# Shaping a nanobody against a Fis family transcriptional regulator

A loop tryptophan marks this site on a Fis family transcriptional regulator, next to helices that mix hydrophobic and charged side chains. All structures and outcomes here are computed, and none has been checked by experiment.

Target: MNRKRNGGRYVSSKTSAKATLLPPKLESVRSLSLRSHIALAALRAGSGNGHLLSDLIRVLYLAWYLREAGFGAADRLLFPEAAEALERSAARATADNVWQVSPDDAAILERLLALHDQQLASTPVGAMLEAQKRLSRFAKSDRKTPWQDAGP

Starting nanobody: QVQLVESGGGLVQAGDSLTLSCAASGRPSFFVLNGWFRQHPGKEREFVASIIRSSRSTYYADSVKGRFTISRDDVKNMVYLQMNSLKPEDTAVYYCAALEFGFDEDALGPLYYWGQGTQVTVSS

Computed backbone of the complex, before any changes:
Amino acid sequence: MNRKRNGGRYVSSKTSAKATLLPPKLESVRSLSLRSHIALAALRAGSGNGHLLSDLIRVLYLAWYLREAGFGAADRLLFPEAAEALERSAARATADNVWQVSPDDAAILERLLALHDQQLASTPVGAMLEAQKRLSRFAKSDRKTPWQDAGP
Amino acid sequence: QVQLVESGGGLVQAGDSLTLSCAASGRPSFFVLNGWFRQHPGKEREFVASIIRSSRSTYYADSVKGRFTISRDDVKNMVYLQMNSLKPEDTAVYYCAALEFGFDEDALGPLYYWGQGTQVTVSS
């Protein structure tokens, strides 16, 4: 029941009712944040790969669901802008096998990671579990983006 | 899952134009990037062109810049490769490709989809 590996999982599925009202443990928050910032640093340096890009895409979608649930403050335009930044890196890699983000795109992704750090520090575990469930439902859906159904 | 079916290949003469089409089916993904690759006889597949779904930004191999144009019709979910000023060196099997990213905890990483290929033969 307790699952600690397989990238991108933020909280254990074994969580007591009392613990769902609290934010994740500080050690877990630090580990998740470090993982995301390392992925971005690798992409800045041109030493990234497709799995690191997928890690950032997961952060992007999870951050959206947490914002929609009321956690973290960000302009809605951050999300499609961050998505485009990640797509540009993928296009570069397809053409010349270099997984890199430009300085301008890195700045957009830094804003995303700052938002997600804020969310990790303050979001109750129960809300995090719900956001993970919504992300998984989206992953199995026929929708293009989480925000396509949210309106303007 | 994305499925890709190419059409429009054939035998043409040098200097002719040809349009390749790729029908994409299955659920669209936010990080769909479409592309064309080609494989010359006895060689590895090589990149030809790509288009980002969201921004429509395009990228081309140097060998085709100015002669080939990639485009996308979002309504029909079609990707096109317009090939002008064809040369015998363009003779190859052309593959439609898509790149998507798995982002669920059980399926992280890039996902590549390939069509079955369509033959383009350019005679002199």

Numbering is sequential along each chain, not an antibody scheme. Substitutions always belong to the binder.

At the start, the binder's CDR3 puts F101 against target G50, L53, I57, A90 and W99, and F103 against target I57, R58, Y61, L135, F138 and A139. Binder D104 and E105 form salt bridges with target R58 and R9. This design is the first lead.

## Round 1: Y59D + F101T

Y59D + F101T is predicted to be severely damaging. Binder Y59 in CDR2 rests on target A91, and F101 covers the hydrophobic patch beside target W99. The variant has no reliable docking arrangement, plausibly because small polar groups replace both rings.

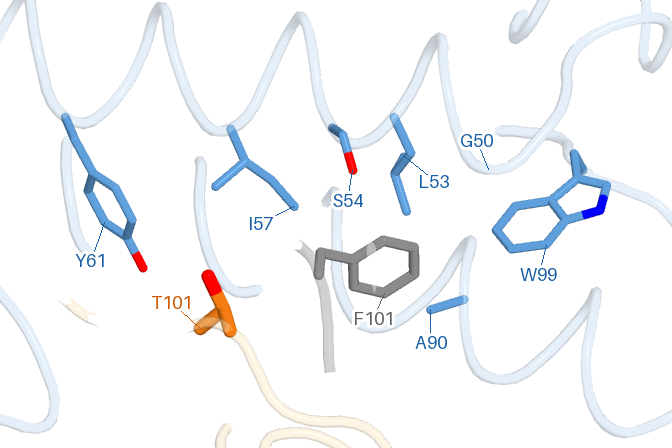
F101T overlaid on the earlier pose near target L53, I57 and W99, with the old side chain gray, the new one orange and the target blue. The close-ups each come from a single predicted structure, whose polar contacts are dashed; the description keeps to bonds found in a majority of the models.

## Round 2: F31Y + F103Y + L108Q

Computed binding goes down with F31Y + F103Y + L108Q. Position 31 makes no lasting contact either way. Y103 hydrogen-bonds to target S136 but leaves I57, Y61 and F138, while Q108 trades packing on target G7 and S54 for a backbone hydrogen bond to H51. The binder shifts and its D104 loses the salt bridge, so the new polar contacts apparently fail to compensate.

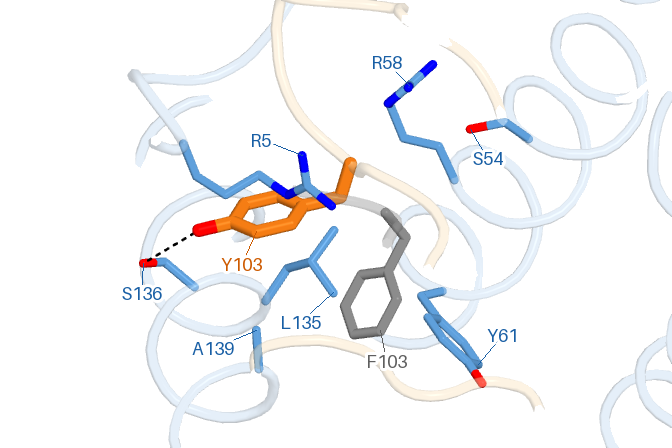
F103Y among target R58, Y61, L135 and S136.

## Round 3: I52F + F101N + F103W

I52F + F101N + F103W is expected to reduce affinity sharply, and no dependable pose emerges. Binder I52 in CDR2 normally lies against target E87, R88 and A91. Crowding at 52 or 103 could be responsible, as could a polar amide on the hydrophobic patch at 101.

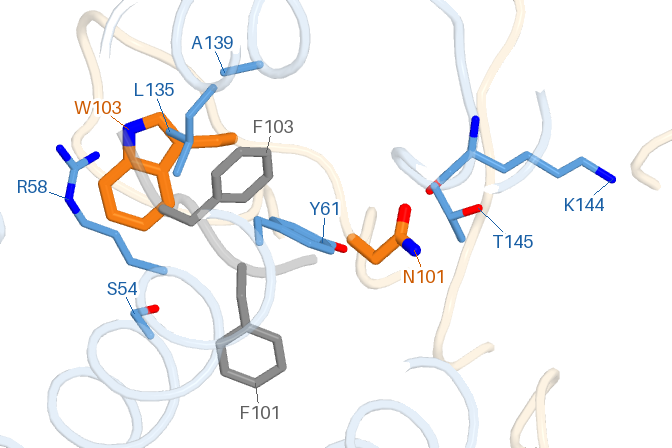
F103W and F101N overlaid on the earlier pose, with target R58, Y61 and L135.

## Round 4: F31Y + F101Y + G109N

With F31Y + F101Y + G109N, computed binding falls steeply. The placement is too uncertain to read contacts. Y101 adds a hydroxyl to a ring in greasy surroundings, and N109 puts a side chain where glycine's backbone bonds to target S54. Either might be costly.

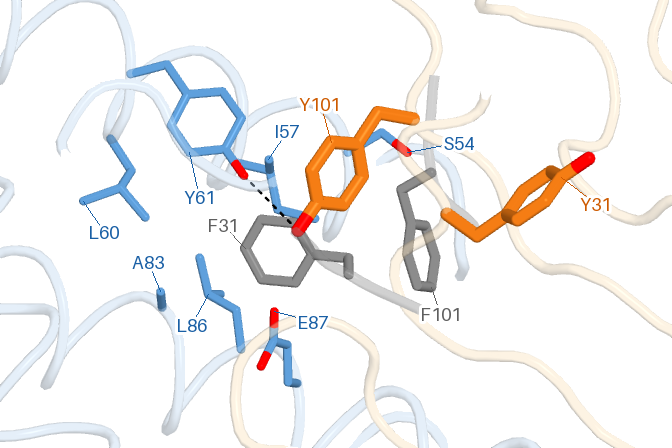
F101Y and F31Y with target I57, Y61 and E87.

## Round 5: F30P + L33M + R53Y

F30P + L33M + R53Y is predicted to be highly damaging. In CDR1, P30 still touches target K144 and M33 still covers A90, A91 and T94. In CDR2, Y53 adds a hydrogen bond to target K144. Binder D104 loses its salt bridge, but the contacts otherwise do little to explain such a drop.

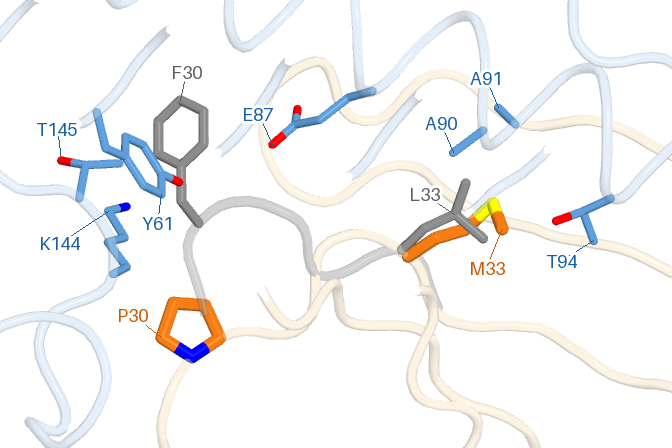
L33M and F30P with target A90, A91, T94 and K144.

## Round 6: F30M + A107I + G109S

Expect F30M + A107I + G109S to reduce affinity. M30 moves from target K144 to Y61, and position 107 stays off the interface. S109 only grazes the target, without glycine's backbone bond to target S54. Binder G102 and D104 also lose polar contacts, suggesting a disturbed CDR3.

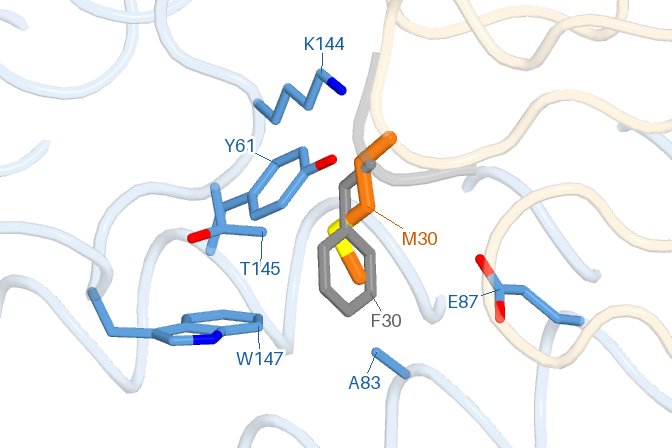
F30M near target Y61 and K144.

## Round 7: S54N + G109A

Computed binding drops heavily for S54N + G109A, which finds no convincing pose. Both positions supply hydrogen bonds in the lead: binder S54 to target E87, and binder G109 to target S54. Slightly larger residues may spoil those close approaches.

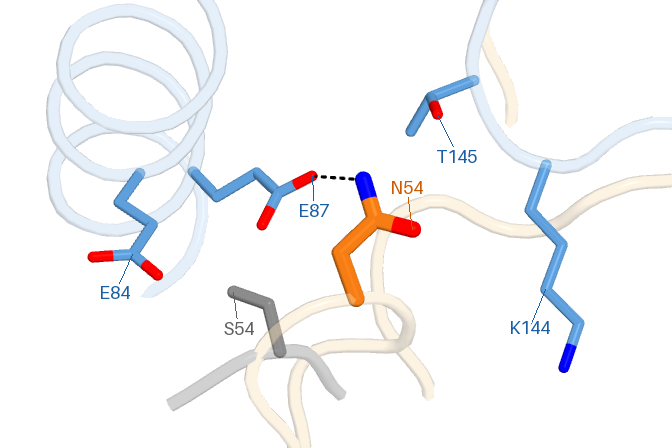
S54N near target E84 and E87.

## Round 8: S29T + Y59I + E105Q

Conservative as parts of it look, S29T + Y59I + E105Q is predicted to be very damaging. Binder S29 only brushes target K144, but Q105 cannot keep the salt bridge to R9, and I59 removes the ring on A91. Without a trustworthy pose, the cause stays open.

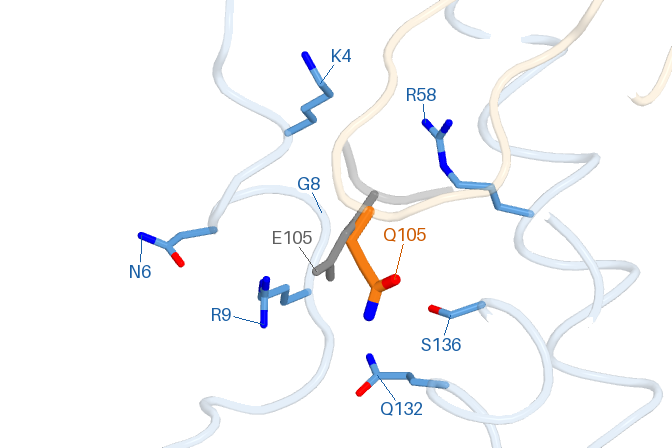
E105Q near target R9, R58 and S136.

## Round 9: P28L + V32L + L108Y

P28L + V32L + L108Y is predicted to be advantageous. L28 makes no stable contact, whereas the longer L32 now reaches target E87. Y108 lies along target H51, S54 and D55, hydrogen-bonding to both the backbone and side chain of D55. A ring with a polar tip plausibly suits this polar helix face, though the credit is shared. All three carry forward in the current lead.

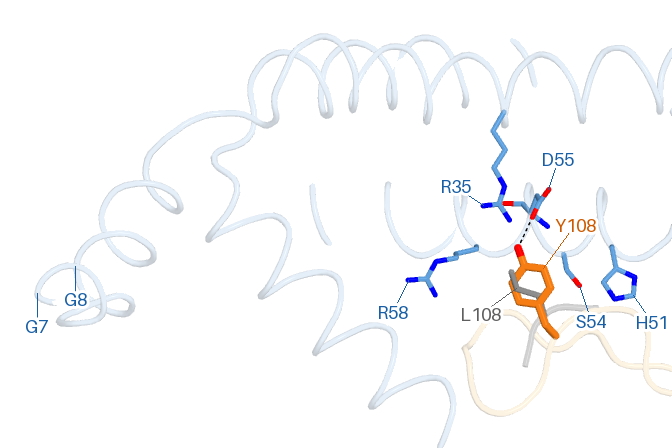
L108Y beside target H51, S54 and D55.

## Round 10: L33A + F101W + Y112N

L33A + F101W + Y112N is expected to reduce affinity greatly, leaving no credible pose. A33 shortens the side chain covering target A90, A91 and T94, while W101 enlarges a central one. Binder Y112 has no regular target contact, though it might support CDR3.

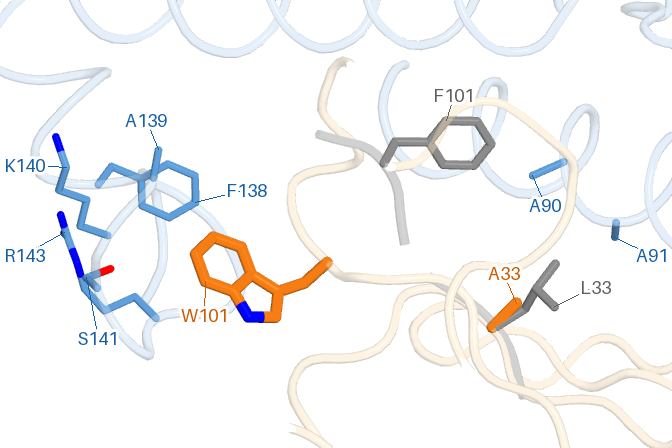
F101W and L33A overlaid on the earlier pose, with target A90, A91 and F138.

## Round 11: F101W + P110L + Y112W

Computed binding goes up with F101W + P110L + Y112W. W101 leaves the W99 patch to pack on target S54, I57, R58, Y61 and L135, and hydrogen-bonds to target S54. L110 keeps proline's contact with target G50 and extends to W99, while W112 reaches T94. Binder F30 also picks up target F138, and F103 gains G8 and R9.

Tryptophan at 101 therefore depends on its company. Perhaps it works here because L110 covers the vacated patch and L33 is retained. All three substitutions join the current lead.

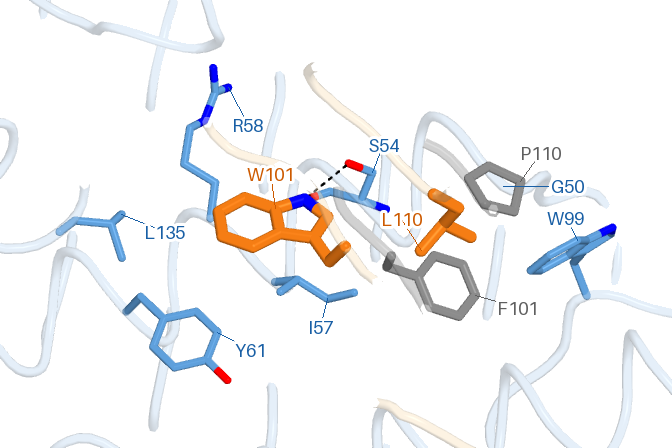
F101W and P110L with target S54, I57, Y61 and W99.

## Round 12: I52T + F103L

I52T + F103L is predicted to be tolerated, with no clear gain. T52 keeps the contact with target E87, while L103 holds L135 but gives up G8, R9 and R58. Renewed contacts from binder Y108 may offset that loss. The current lead is unchanged.

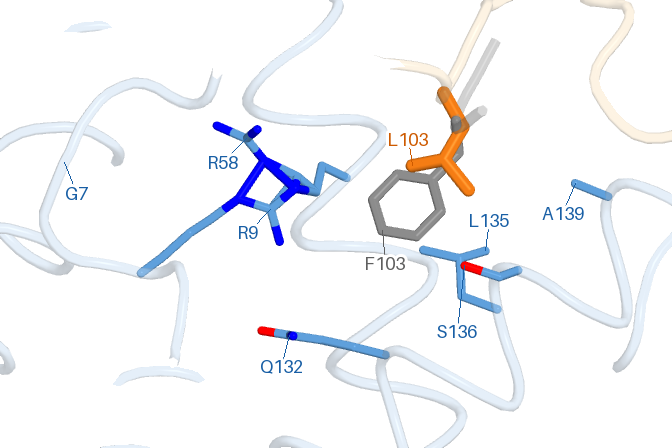
F103L near target R9, R58 and L135.

## Round 13: S57R + E100K

S57R + E100K is expected to enhance affinity. In CDR2, R57 reaches target R88, which serine did not. Arginines can pack together despite their like charges. Position 100 in CDR3 contacts the target in neither form, so any effect is probably indirect. Binder L28 gains target D142 and K144, and S29 forms a backbone hydrogen bond with R143. Both substitutions are kept.

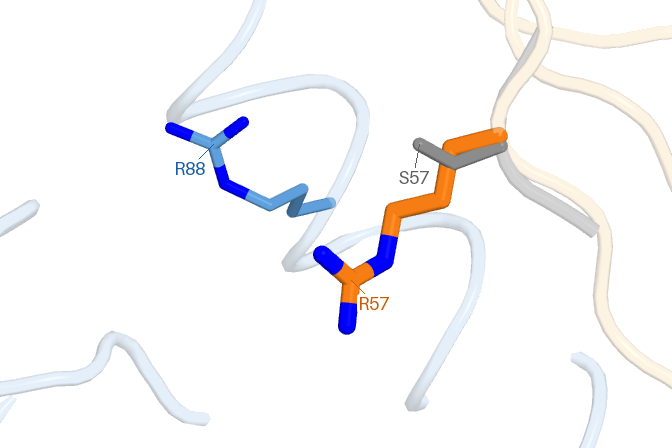
S57R next to target R88.

## Round 14: R53W + E105D

Computed binding holds about level with R53W + E105D. W53 keeps the backbone bond to target E87 but packs on K144 instead. D105 leaves target N6 for a salt bridge with R9 and a hydrogen bond to S136. The pose shifts and binder F103 loses target G8, so gains and losses seem to cancel. The current lead stays.

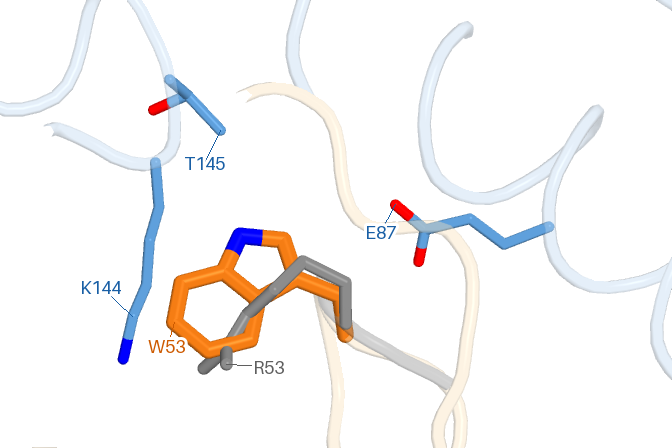
R53W near target E87 and K144.

## Round 15: F30A + G109E + L110A

F30A + G109E + L110A is predicted to be deeply damaging, with no settled pose. In the current lead, F30 contacts target Y61, L135, F138 and A139, and L110 covers G50 and W99. Alanines probably leave both patches underfilled, and E109 adds charge and bulk beside target S54.

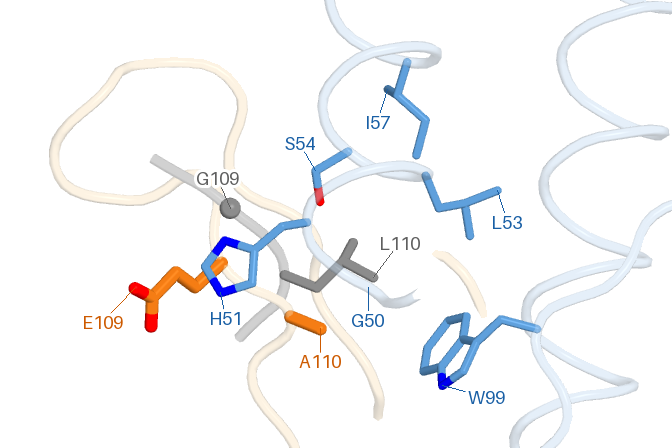
L110A and G109E near target G50, S54 and W99.

## What the predictions favor

The best design comes from round 13. It carries P28L + V32L + S57R + E100K + F101W + L108Y + P110L + Y112W and has far better computed binding than the start, with a confidently modelled interface.

Final nanobody: QVQLVESGGGLVQAGDSLTLSCAASGRLSFFLLNGWFRQHPGKEREFVASIIRSSRRTYYADSVKGRFTISRDDVKNMVYLQMNSLKPEDTAVYYCAALKWGFDEDAYGLLWYWGQGTQVTVSS

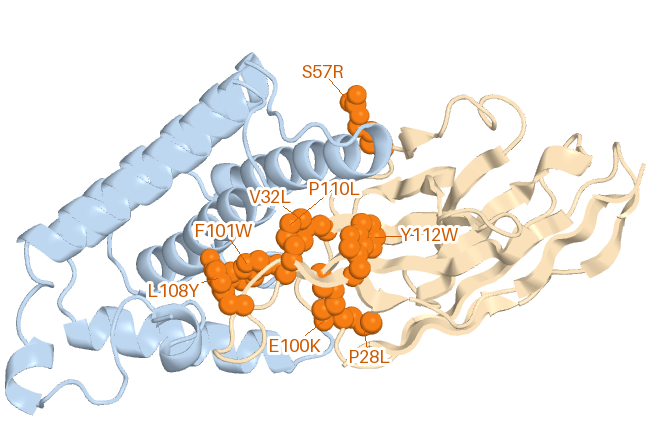
The final complex, with the target pale blue, the binder pale orange and the changed side chains as orange spheres.

The predictions favor large hydrophobic side chains across the site: binder W101 on target I57 and Y61, F30 on L135 and F138, and L110 beside W99. Binder L33, F37, F47, Y59 and W112 cover the helix running from target A90 to A95.

Polar partners complete the interface. Binder Y108 bonds to target D55, D104 pairs with R9, and the CDR2 serines 54 and 55 bond to E87 and E84. Positions 52, 53, 103 and 105 accept some change in the later leads.

Avoid small polar residues at 101, and be wary of replacing F30, L33, Y59 or G109, since every variant that does so has lower computed binding. Each of those changes comes with others, so these are patterns across combinations, not isolated effects.